# An antibody Fv against a DNA-packaging protein: side-chain changes across the interface

## The site

The surface considered here sets a mixed chemical problem. Its helices display greasy and aromatic side chains (Y22, V25, A26, Y33, L57, Y61, F80, M85) among a crowd of acids (E21, D28, D29, D32, E36). At one edge, loops add polar Q40 and T41, acidic E43, and the basic residues R39, R97 and R99. A binder has to cover the greasy part while meeting charges of both signs, each in its own place.

The target is a DNA-packaging protein, possibly one domain of it. The binder is an antibody Fv, a heavy-chain and a light-chain variable domain. All structures and all effects on binding described here are computed predictions, not laboratory measurements.

Target sequence: MTLEELKIRLKIPLEDTTQDEYLQVALDDAIDYVKEYCRQTFEEGLPPAVKQAVAKLIKAYQENSNIASMSMDGLSKSFFEGGTMNEVHRLLKPYRRVRFI

Starting binder: VH: EVQLQESGPSLVKPSQTLSLTCSVTGDIITLSSISWIRKFPGNKLEYMGYIYYFGLIYYHPSLKSRISITRDTSKNQHYLQLSSVTTEDTATYYCANIRRGYWGEGTLVTVSA VL: DIVLTQSPATLSVTPGDSVSLSCRASQSVGTDLHWYQQKSHESPRLLIKYASTLMSGIPSRFSGSGSGTDFTLSINSVETEDFGMYFCQQSFDLPKTFGGGTKLEIK

The two are predicted to dock like this:
């Protein structure tokens, strides 16, 4: 998943590069999260549903983090107990591999 | 320039709470995702837990009853608390961004009566 | 937990030798295996990610290979700065785990 694809999904104009550094970091971290949650590397690229989950996670975090100077621990707990994380996990569950013991 | 630095007491008594701070300088957004790792005597490394950029937290199952990982992005600081420590918790403690390969210098914490 | 077994525990060599360090996983980790170097009085340094991808700034004498359960870190023509501890780490399954390490020391 590319930064351009993320910006399109977030409805950020491609010519607006003011947040590109932050978006790239958020994208990298969200991809790591979905790989760990799904227990696979997605060697052939992220499926569209997984890309949607990545975009939702980043969008929801950015909207909640616009509250100035808040502790991330408190904000993160409220964010992850809400419906957004349920939707993210619903999109990811079909791709979650069962590991052999 | 990106730097991580652990700070806190080097000596903790059994049954007390070990508290460490990881101070982050440089690219703060890149370092929002911080892992806590400890190295026991004898070079055994343990991945204690980590916090993602978006604030989700993972704890090692063996530690989950005693561990707390938090952060304050306004202060560029991450915090580790480990309660009810024993001498088996004596180790060098690191904070790190694993994906980017940045590690703190580490701090030795000794748990001794 | 996925156990990573590194061998040998200690490897004594002369500068200029070429060496291979082994890491074996208790179950398949695909290519989700990473290699670290830790020199005395330094923090761990990421050398290789995803079995074979050399990190920026790491000398080309380092290389990694393997997949599944058997992995190798190779150092072509060891230099004096390479002596220290080497650890493998898997990120395939939680908890993430480290190997016990291989000490590379001067003969």
């Amino acid at each position: 998943m590319t930064l351009e694809e993320l910006k399109i999904r977030l409805k950020i104009p491609l010519e607006d590069t003011t947040q590109d550094e932050y978006l790239q970091v958020a994208l990298d971290d969200a991809i790591d999260y979905v790989k760990e949650y799904c227990r696979q590397t997605f060697e052939e690229g992220l499926p569209p549903a997984v890309k949607q989950a990545v975009a939702k996670l980043i969008k929801a975090y950015q909207e909640n983090s616009n509250i100035a100077s808040m502790s991330m621990d408190g904000l993160s707990k409220s964010f992850f107990e809400g419906g957004t994380m349920n939707e993210v996990h619903r999109l990811l569950k079909p791709y979650r591999r069962v590991r052999f013991i | 320039e990106v730097q991580l630095q652990e700070s806190g007491p080097s000596l903790v008594k059994p049954s007390q709470t070990l508290s460490l701070t990881c101070s982050v300088t440089g690219d703060i957004i890149t370092l929002s995702s911080i892992s806590w790792i400890r190295k026991f005597p004898g070079n055994k490394l343990e991945y204690m837990g980590y916090i993602y950029y978006f604030g989700l937290i993972y704890y090692h199952p063996s530690l989950k009853s005693r561990i707390s990982i938090t952060r304050d992005t306004s202060k560029n600081q991450h915090y580790l608390q480990l309660s009810s420590v024993t001498t088996e918790d004596t180790a060098t403690y690191y904070c790190a961004n694993i994906r980017r390969g940045y590690w703190g210098e580490g701090t030795l914490v000794t748990v001794s009566a | 937990d996925i156990v990573l077994t590194q061998s040998p525990a200690t490897l004594s060599v002369t500068p200029g030798d070429s060496v291979s360090l082994s890491c074996r996983a208790s179950q398949s980790v695909g290519t989700d295996l990473h290699w670290y170097q830790q020199k005395s009085h330094e923090s761990p340094r990421l050398l290789i990610k995803y079995a074979s991808t050399l990190m920026s700034g790491i000398p080309s004498r380092f290389s990694g290979s393997g997949s599944g359960t058997d992995f190798t870190l190779s150092i072509n023509s060891v230099e004096t700065e390479d002596f220290g501890m080497y650890f493998c780490q898997q990120s395939f399954d939680l908890p993430k785990t480290f190997g016990g390490g291989t000490k590379l020391e001067i003969k």

Binder residues carry the prefix H: (heavy chain) or L: (light chain); residues without a prefix belong to the target. Numbering runs sequentially along each chain and is not an antibody numbering scheme. Each candidate is compared with the baseline, the best design so far.

## The second heavy-chain loop

The first candidate carries H:Y50→R, in CDR-H2. In the starting design, H:Y50 hydrogen-bonds to E36. Predicted binding is improved, and H:R50 enters the baseline. The arginine forms salt bridges with D29 and D32, while H:R99 gives up its own contacts with D29. A likely reason is that a positive charge suits this acidic stretch better than a neutral phenol does.

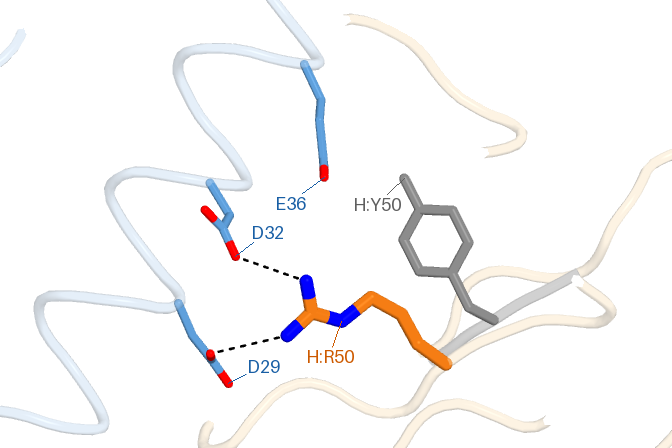
Close-up of H:Y50→R with target residues D29, D32 and E36; the old side chain is gray, the new one orange and the target blue. The close-ups each come from a single predicted structure, whose polar contacts are dashed; a bond that most other predictions lack is treated as absent in the text.

The next candidate has H:L56→A, in the same loop, where the leucine lies against Y33 and M85. The mutation is predicted to be tolerated, with no real change in affinity, so the baseline stands. H:A56 keeps only slight contact with Y33 and S76. The leucine's greasy contact here seems to contribute little that the rest of the interface cannot cover.

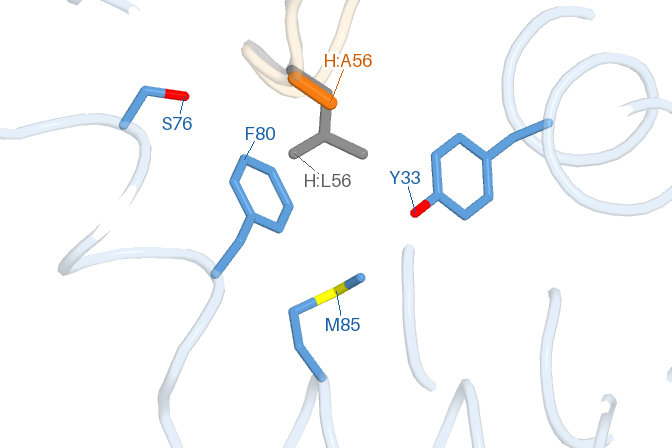
Close-up of H:L56→A with target residues Y33, S76, F80 and M85.

Two mutations come together in the following candidate, H:Y53→F/H:L56→S. H:Y53 rests against V25, A26, D29 and Y61, and its backbone hydrogen-bonds to D29; H:L56 again meets Y33 and M85. Predicted binding is unchanged, and neither mutation is kept. H:F53 holds A26, D29 and Y61, reaches Y22 instead of V25, and retains the backbone hydrogen bond, whereas H:S56 only grazes M85. The aromatic ring at 53 survives the swap, which may be why the pair costs nothing.

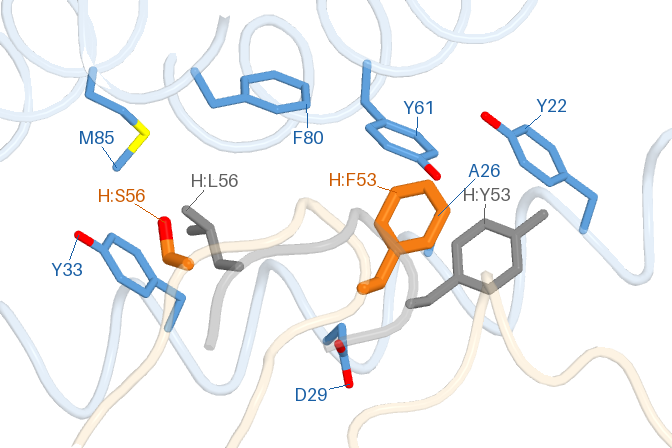
Close-up of H:Y53→F/H:L56→S with target residues Y22, A26, D29, Y33, Y61, F80 and M85.

H:Y59→R changes a residue near the end of CDR-H2 that has no steady contact with the target. The predicted effect is neutral, and the baseline again stays as it is. The arginine finds no lasting partner either, although the modelled pose shifts somewhat. Added charge probably counts for little where it meets nothing.

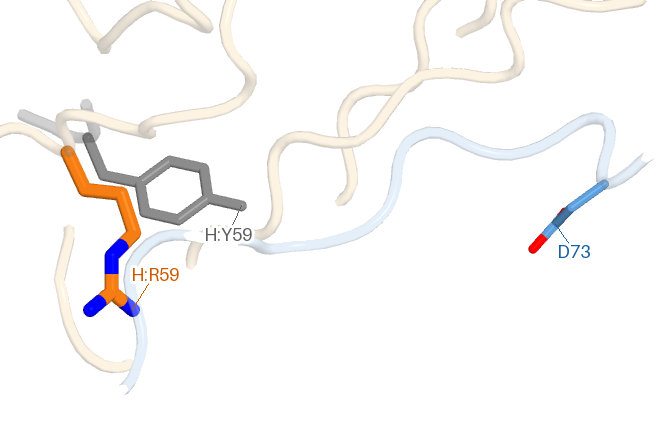
Close-up of H:Y59→R with target residue D73.

The next candidate joins two loops: H:F54→M in CDR-H2 and H:R99→L in CDR-H3. H:F54 covers D29, A30, L57 and Y61, while H:R99 lies on D28 and makes a salt bridge with D32. Together the mutations are expected to reduce affinity, and both are dropped. H:M54 still reaches A30, L57 and Y61 but leaves D29; H:L99 still touches D28 but cannot replace the salt bridge. Losing a positive charge among acids is a plausible cause, yet the pair alone cannot say which mutation does the harm.

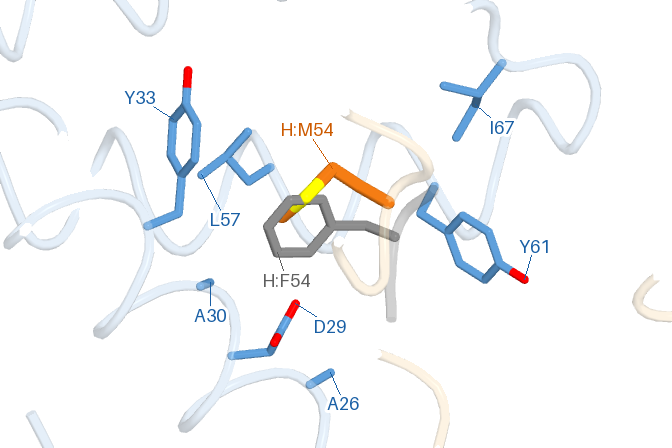
Close-up of H:F54→M, from the candidate H:F54→M/H:R99→L, with target residues A26, D29, A30, Y33, L57, Y61 and I67.

## The light-chain edge and the flanking heavy-chain loops

Attention moves to the light chain with L:T31→N/L:F92→L, in CDR-L1 and CDR-L3. L:T31 has only slight contact with E43, and L:F92 rests against R39, Q40 and T41. The pair is predicted to be advantageous, and both mutations join the baseline. L:N31 now sits more firmly against E43, while L:L92 keeps R39 and Q40 but lets go of T41. These modest changes do not clearly explain the gain, nor do they show which mutation brings it.

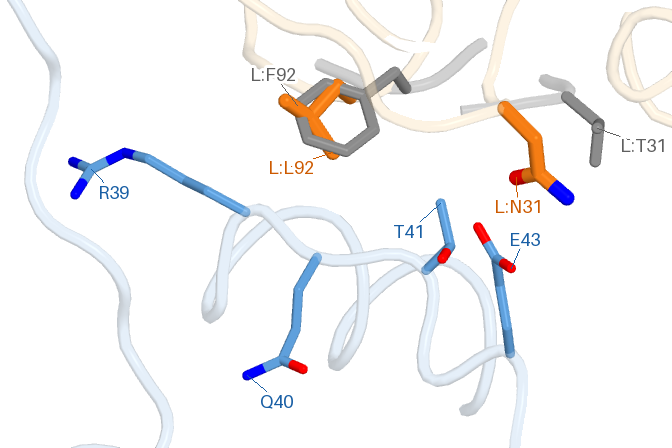
Close-up of L:T31→N/L:F92→L with target residues R39, Q40, T41 and E43.

H:I29→V trims a side chain in CDR-H1 that touches E21, Y22 and V25. Predicted binding is unchanged, and isoleucine stays in the baseline. The valine meets the same three residues. Since both side chains are branched and greasy, the small difference in size probably matters little.

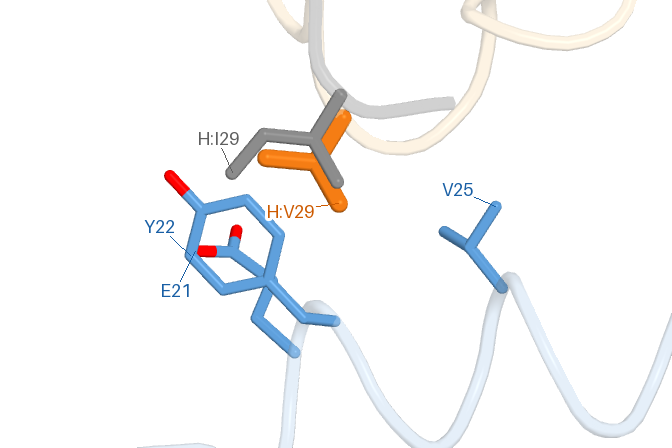
Close-up of H:I29→V with target residues E21, Y22 and V25.

In CDR-H3, H:R100→Y replaces an arginine that forms a salt bridge with D28. This mutation too is predicted to be tolerated, without gain, so H:R100 remains. H:Y100 hydrogen-bonds to D28, and H:F54 picks up contact with Y33. A polar tie to the acid appears to be enough here, even without a full positive charge.

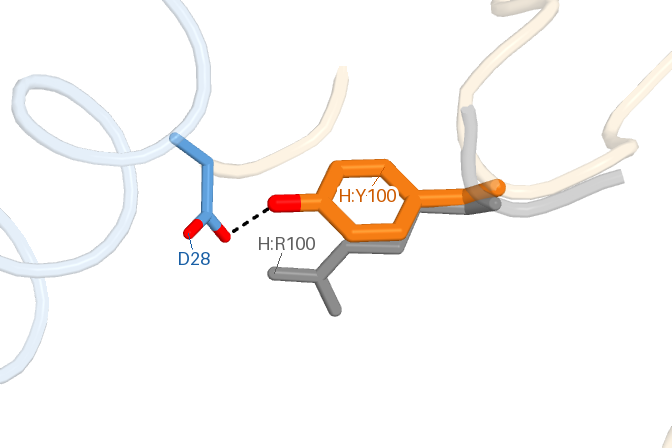
Close-up of H:R100→Y with target residue D28.

## The first and third light-chain loops

L:G30→E gives a side chain to a CDR-L1 position where glycine merely brushes E43. The candidate is expected to enhance affinity, and L:E30 becomes part of the baseline. The glutamate forms a salt bridge with R97, hydrogen-bonds through its side chain to T41, including the T41 backbone, and lies against Q40 and T41. It also sits near E43, a like charge. The attraction to R97 and the ties to T41 presumably outweigh that repulsion.

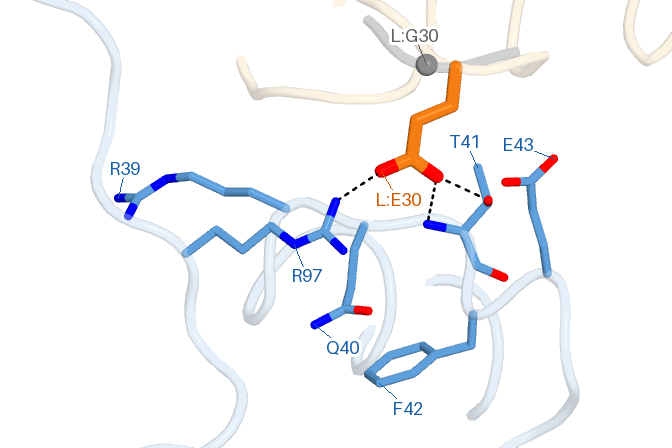
Close-up of L:G30→E with target residues R39, Q40, T41, F42, E43 and R97.

The same position is then tested with the opposite charge, L:E30→R. The residue being replaced holds the R97 salt bridge and the T41 hydrogen bonds just described. Predicted binding is reduced, and L:E30 is retained. The arginine loses all of those contacts and ends up close to R97, the pose shifts, and H:R50 no longer rests against D32. Like charges facing each other offer a simple explanation.

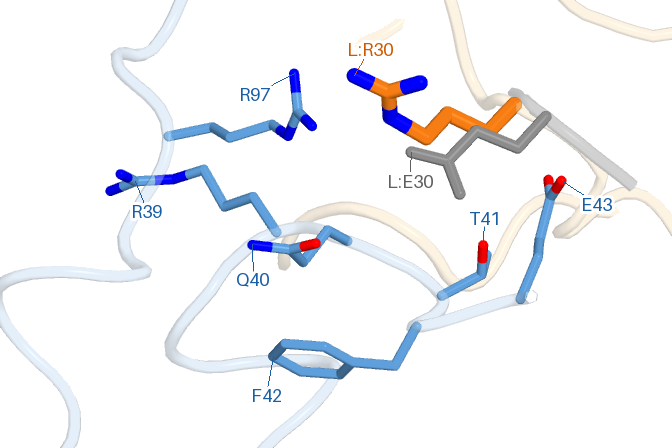
Close-up of L:E30→R with target residues R39, Q40, T41, F42, E43 and R97.

L:S91→N enlarges a small polar residue in CDR-L3 that has only marginal contact with E36. The predicted effect is negligible, and serine stays. The asparagine has the same marginal contact, so the exchange of one neutral polar side chain for another leaves the interface much as it was.

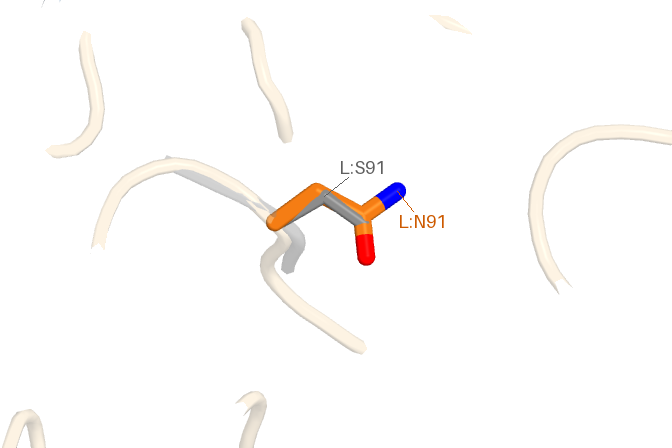
Close-up of L:S91→N, with no target residue near enough to be drawn.

## From the first heavy-chain loop to the third light-chain loop

H:T30→L places a greasy side chain in CDR-H1, where the threonine rests against V25. The mutation is predicted to be tolerated but brings no improvement, and the baseline does not change. H:L30 in fact has less contact with V25 than the threonine has, while L:N31 settles against E43. Extra greasy bulk probably has little to cover at this spot.

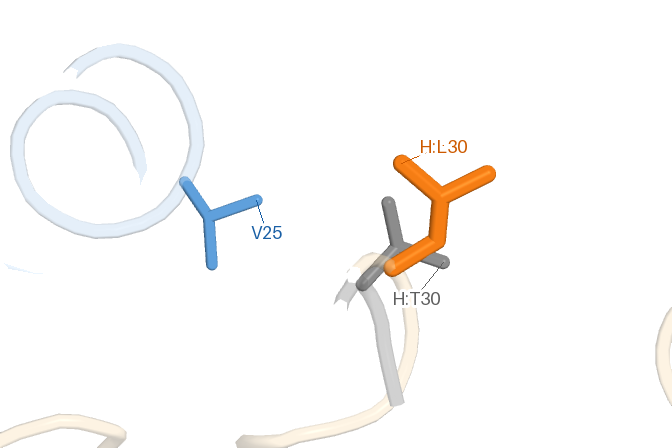
Close-up of H:T30→L with target residue V25.

L:L92→K returns to CDR-L3, to the leucine that lies against R39 and Q40. It is expected to reduce affinity, and the leucine is kept. The lysine side chain hydrogen-bonds to the backbone of R39, but L:E30 loses its contact with Q40 and L:D93 its salt bridge with target R99. A likely factor is the added positive charge at an edge already rich in arginine.

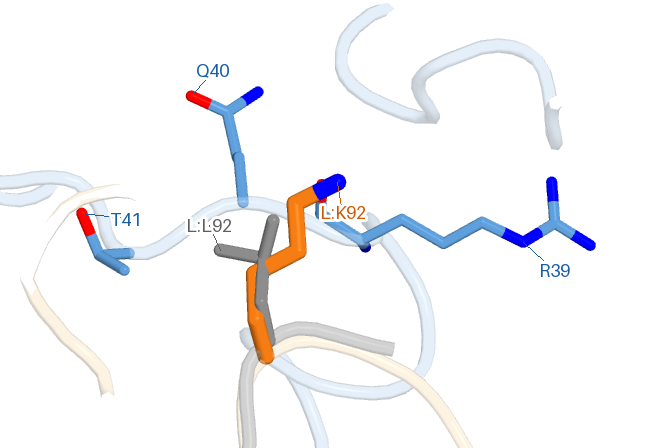
Close-up of L:L92→K with target residues R39, Q40 and T41.

H:F54→D tests an acid at the CDR-H2 position where phenylalanine covers D29, A30, L57, Y61 and F80. The mutation is predicted to be severely damaging, and it is rejected. H:D54 hydrogen-bonds to Y33 and touches F80, but the rest of the old contact is gone. The pose shifts: H:I28 and H:L31 gain contacts with V25, D29 and Y61, while H:I29 loses E21 and Y22. A charged side chain is probably a poor match for this greasy surface, and worse for having acids nearby.

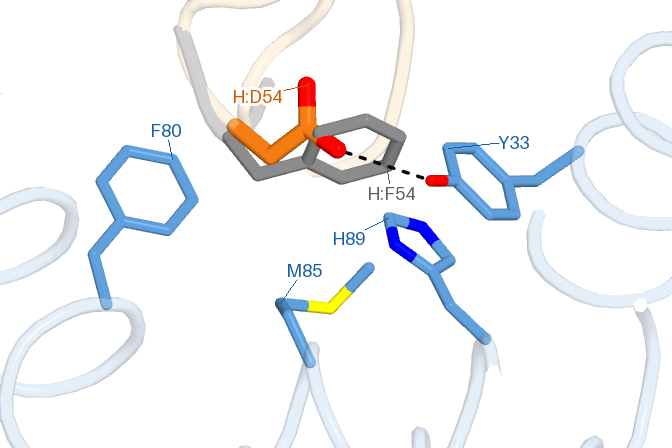
Close-up of H:F54→D, the old binder laid onto the new pose, with target residues Y33, F80, M85 and H89.

H:T30→F puts an aromatic ring at the CDR-H1 position that touches V25. Predicted binding is unchanged, and threonine remains. The phenylalanine makes no steady contact; elsewhere H:F54 gains Y33, and H:R50 loses its contact with D32. As with leucine, added greasy size seems to find no use here.

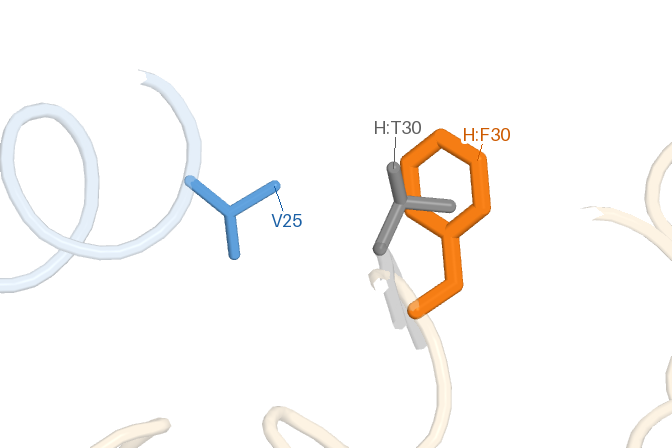
Close-up of H:T30→F with target residue V25.

## The tip of the second heavy-chain loop and the third light-chain loop

H:F54→L replaces the aromatic ring, with its contacts to D29, A30, L57, Y61 and F80, by a smaller greasy side chain. The candidate is predicted to bind about as well as the baseline, which keeps phenylalanine. H:L54 touches A26, D29, A30, I58 and Y61, and its backbone hydrogen-bonds to D29. Greasy character, rather than aromaticity, may be what this position requires.

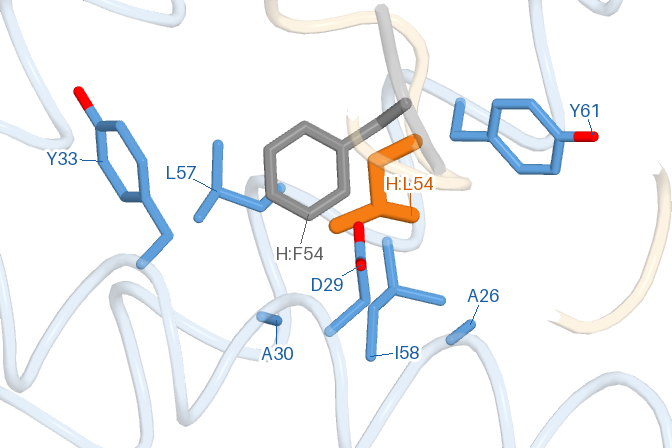
Close-up of H:F54→L with target residues A26, D29, A30, Y33, L57, I58 and Y61.

H:F54→I makes a similar exchange with a branched side chain, starting from the same phenylalanine contacts. Again no change in affinity is predicted, and the baseline holds. H:I54 meets A26, A30, L57 and Y61; H:Y52 gains contact with E36, while H:R50 loses D32. Isoleucine, too, is greasy enough to cover much of the same surface.

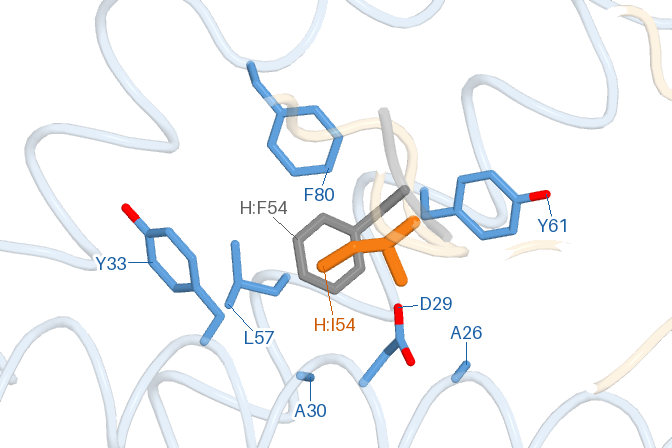
Close-up of H:F54→I with target residues A26, D29, A30, Y33, L57, Y61 and F80.

L:P95→L changes a CDR-L3 residue that has no steady contact with the target. The predicted effect is positive, and L:L95 enters the baseline. The leucine touches nothing on the target either, so any benefit must be indirect. The pose shifts: H:F54 and L:L94 gain Y33, and the L:Q27 side chain hydrogen-bonds to the backbone of F100. H:D27 moves away from the like charge of E21, though H:R50 loses contact with D32 and L:D32 with T41. The contacts do not show which of these changes matters.

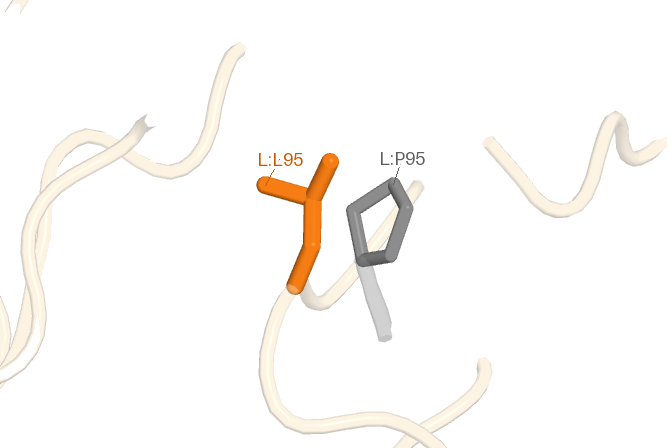
Close-up of L:P95→L, with no target residue near enough to be drawn.

The best design is therefore this last baseline, which carries H:Y50→R, L:G30→E, L:T31→N, L:F92→L and L:P95→L. Its predicted binding is far better than that of the starting design, and its interface is modelled with confidence.

Final binder: VH: EVQLQESGPSLVKPSQTLSLTCSVTGDIITLSSISWIRKFPGNKLEYMGRIYYFGLIYYHPSLKSRISITRDTSKNQHYLQLSSVTTEDTATYYCANIRRGYWGEGTLVTVSA VL: DIVLTQSPATLSVTPGDSVSLSCRASQSVENDLHWYQQKSHESPRLLIKYASTLMSGIPSRFSGSGSGTDFTLSINSVETEDFGMYFCQQSLDLLKTFGGGTKLEIK

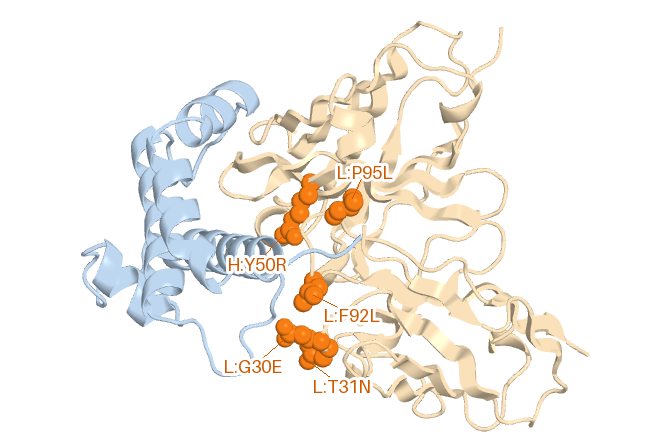
The whole final complex, with the target in pale blue, the binder in pale orange and the side chains that differ from the start as orange spheres.

## What this target wants from a binder

The predictions favor a greasy side chain at H:54, set against A30, L57 and Y61. Phenylalanine, leucine and isoleucine all serve, while aspartate is strongly disfavored. Methionine appears only in a losing pair, so its own effect is unknown. An aromatic residue at H:53 fits beside it, and its hydroxyl seems dispensable, though that was tested only together with a change at H:56.

Around this patch, the acids D28, D29, D32 and E36 favor positive charge. Arginine at H:50 is the clearest case. H:R99 probably helps as well, although its loss was never tested alone. At H:100, arginine and tyrosine are predicted to do equally well.

The basic edge asks for the reverse. Glutamate at L:30 pairs with R97 and is favored over both glycine and arginine, and at L:92 leucine is favored over lysine. New positive charge beside R39 and R97 is best avoided.

Other positions look forgiving: H:29, H:30, H:56, H:59 and L:91 accept the changes tried without clear gain or loss. L:95 is a reminder that a residue with no contact of its own can still alter the predicted pose, for reasons the contacts leave open.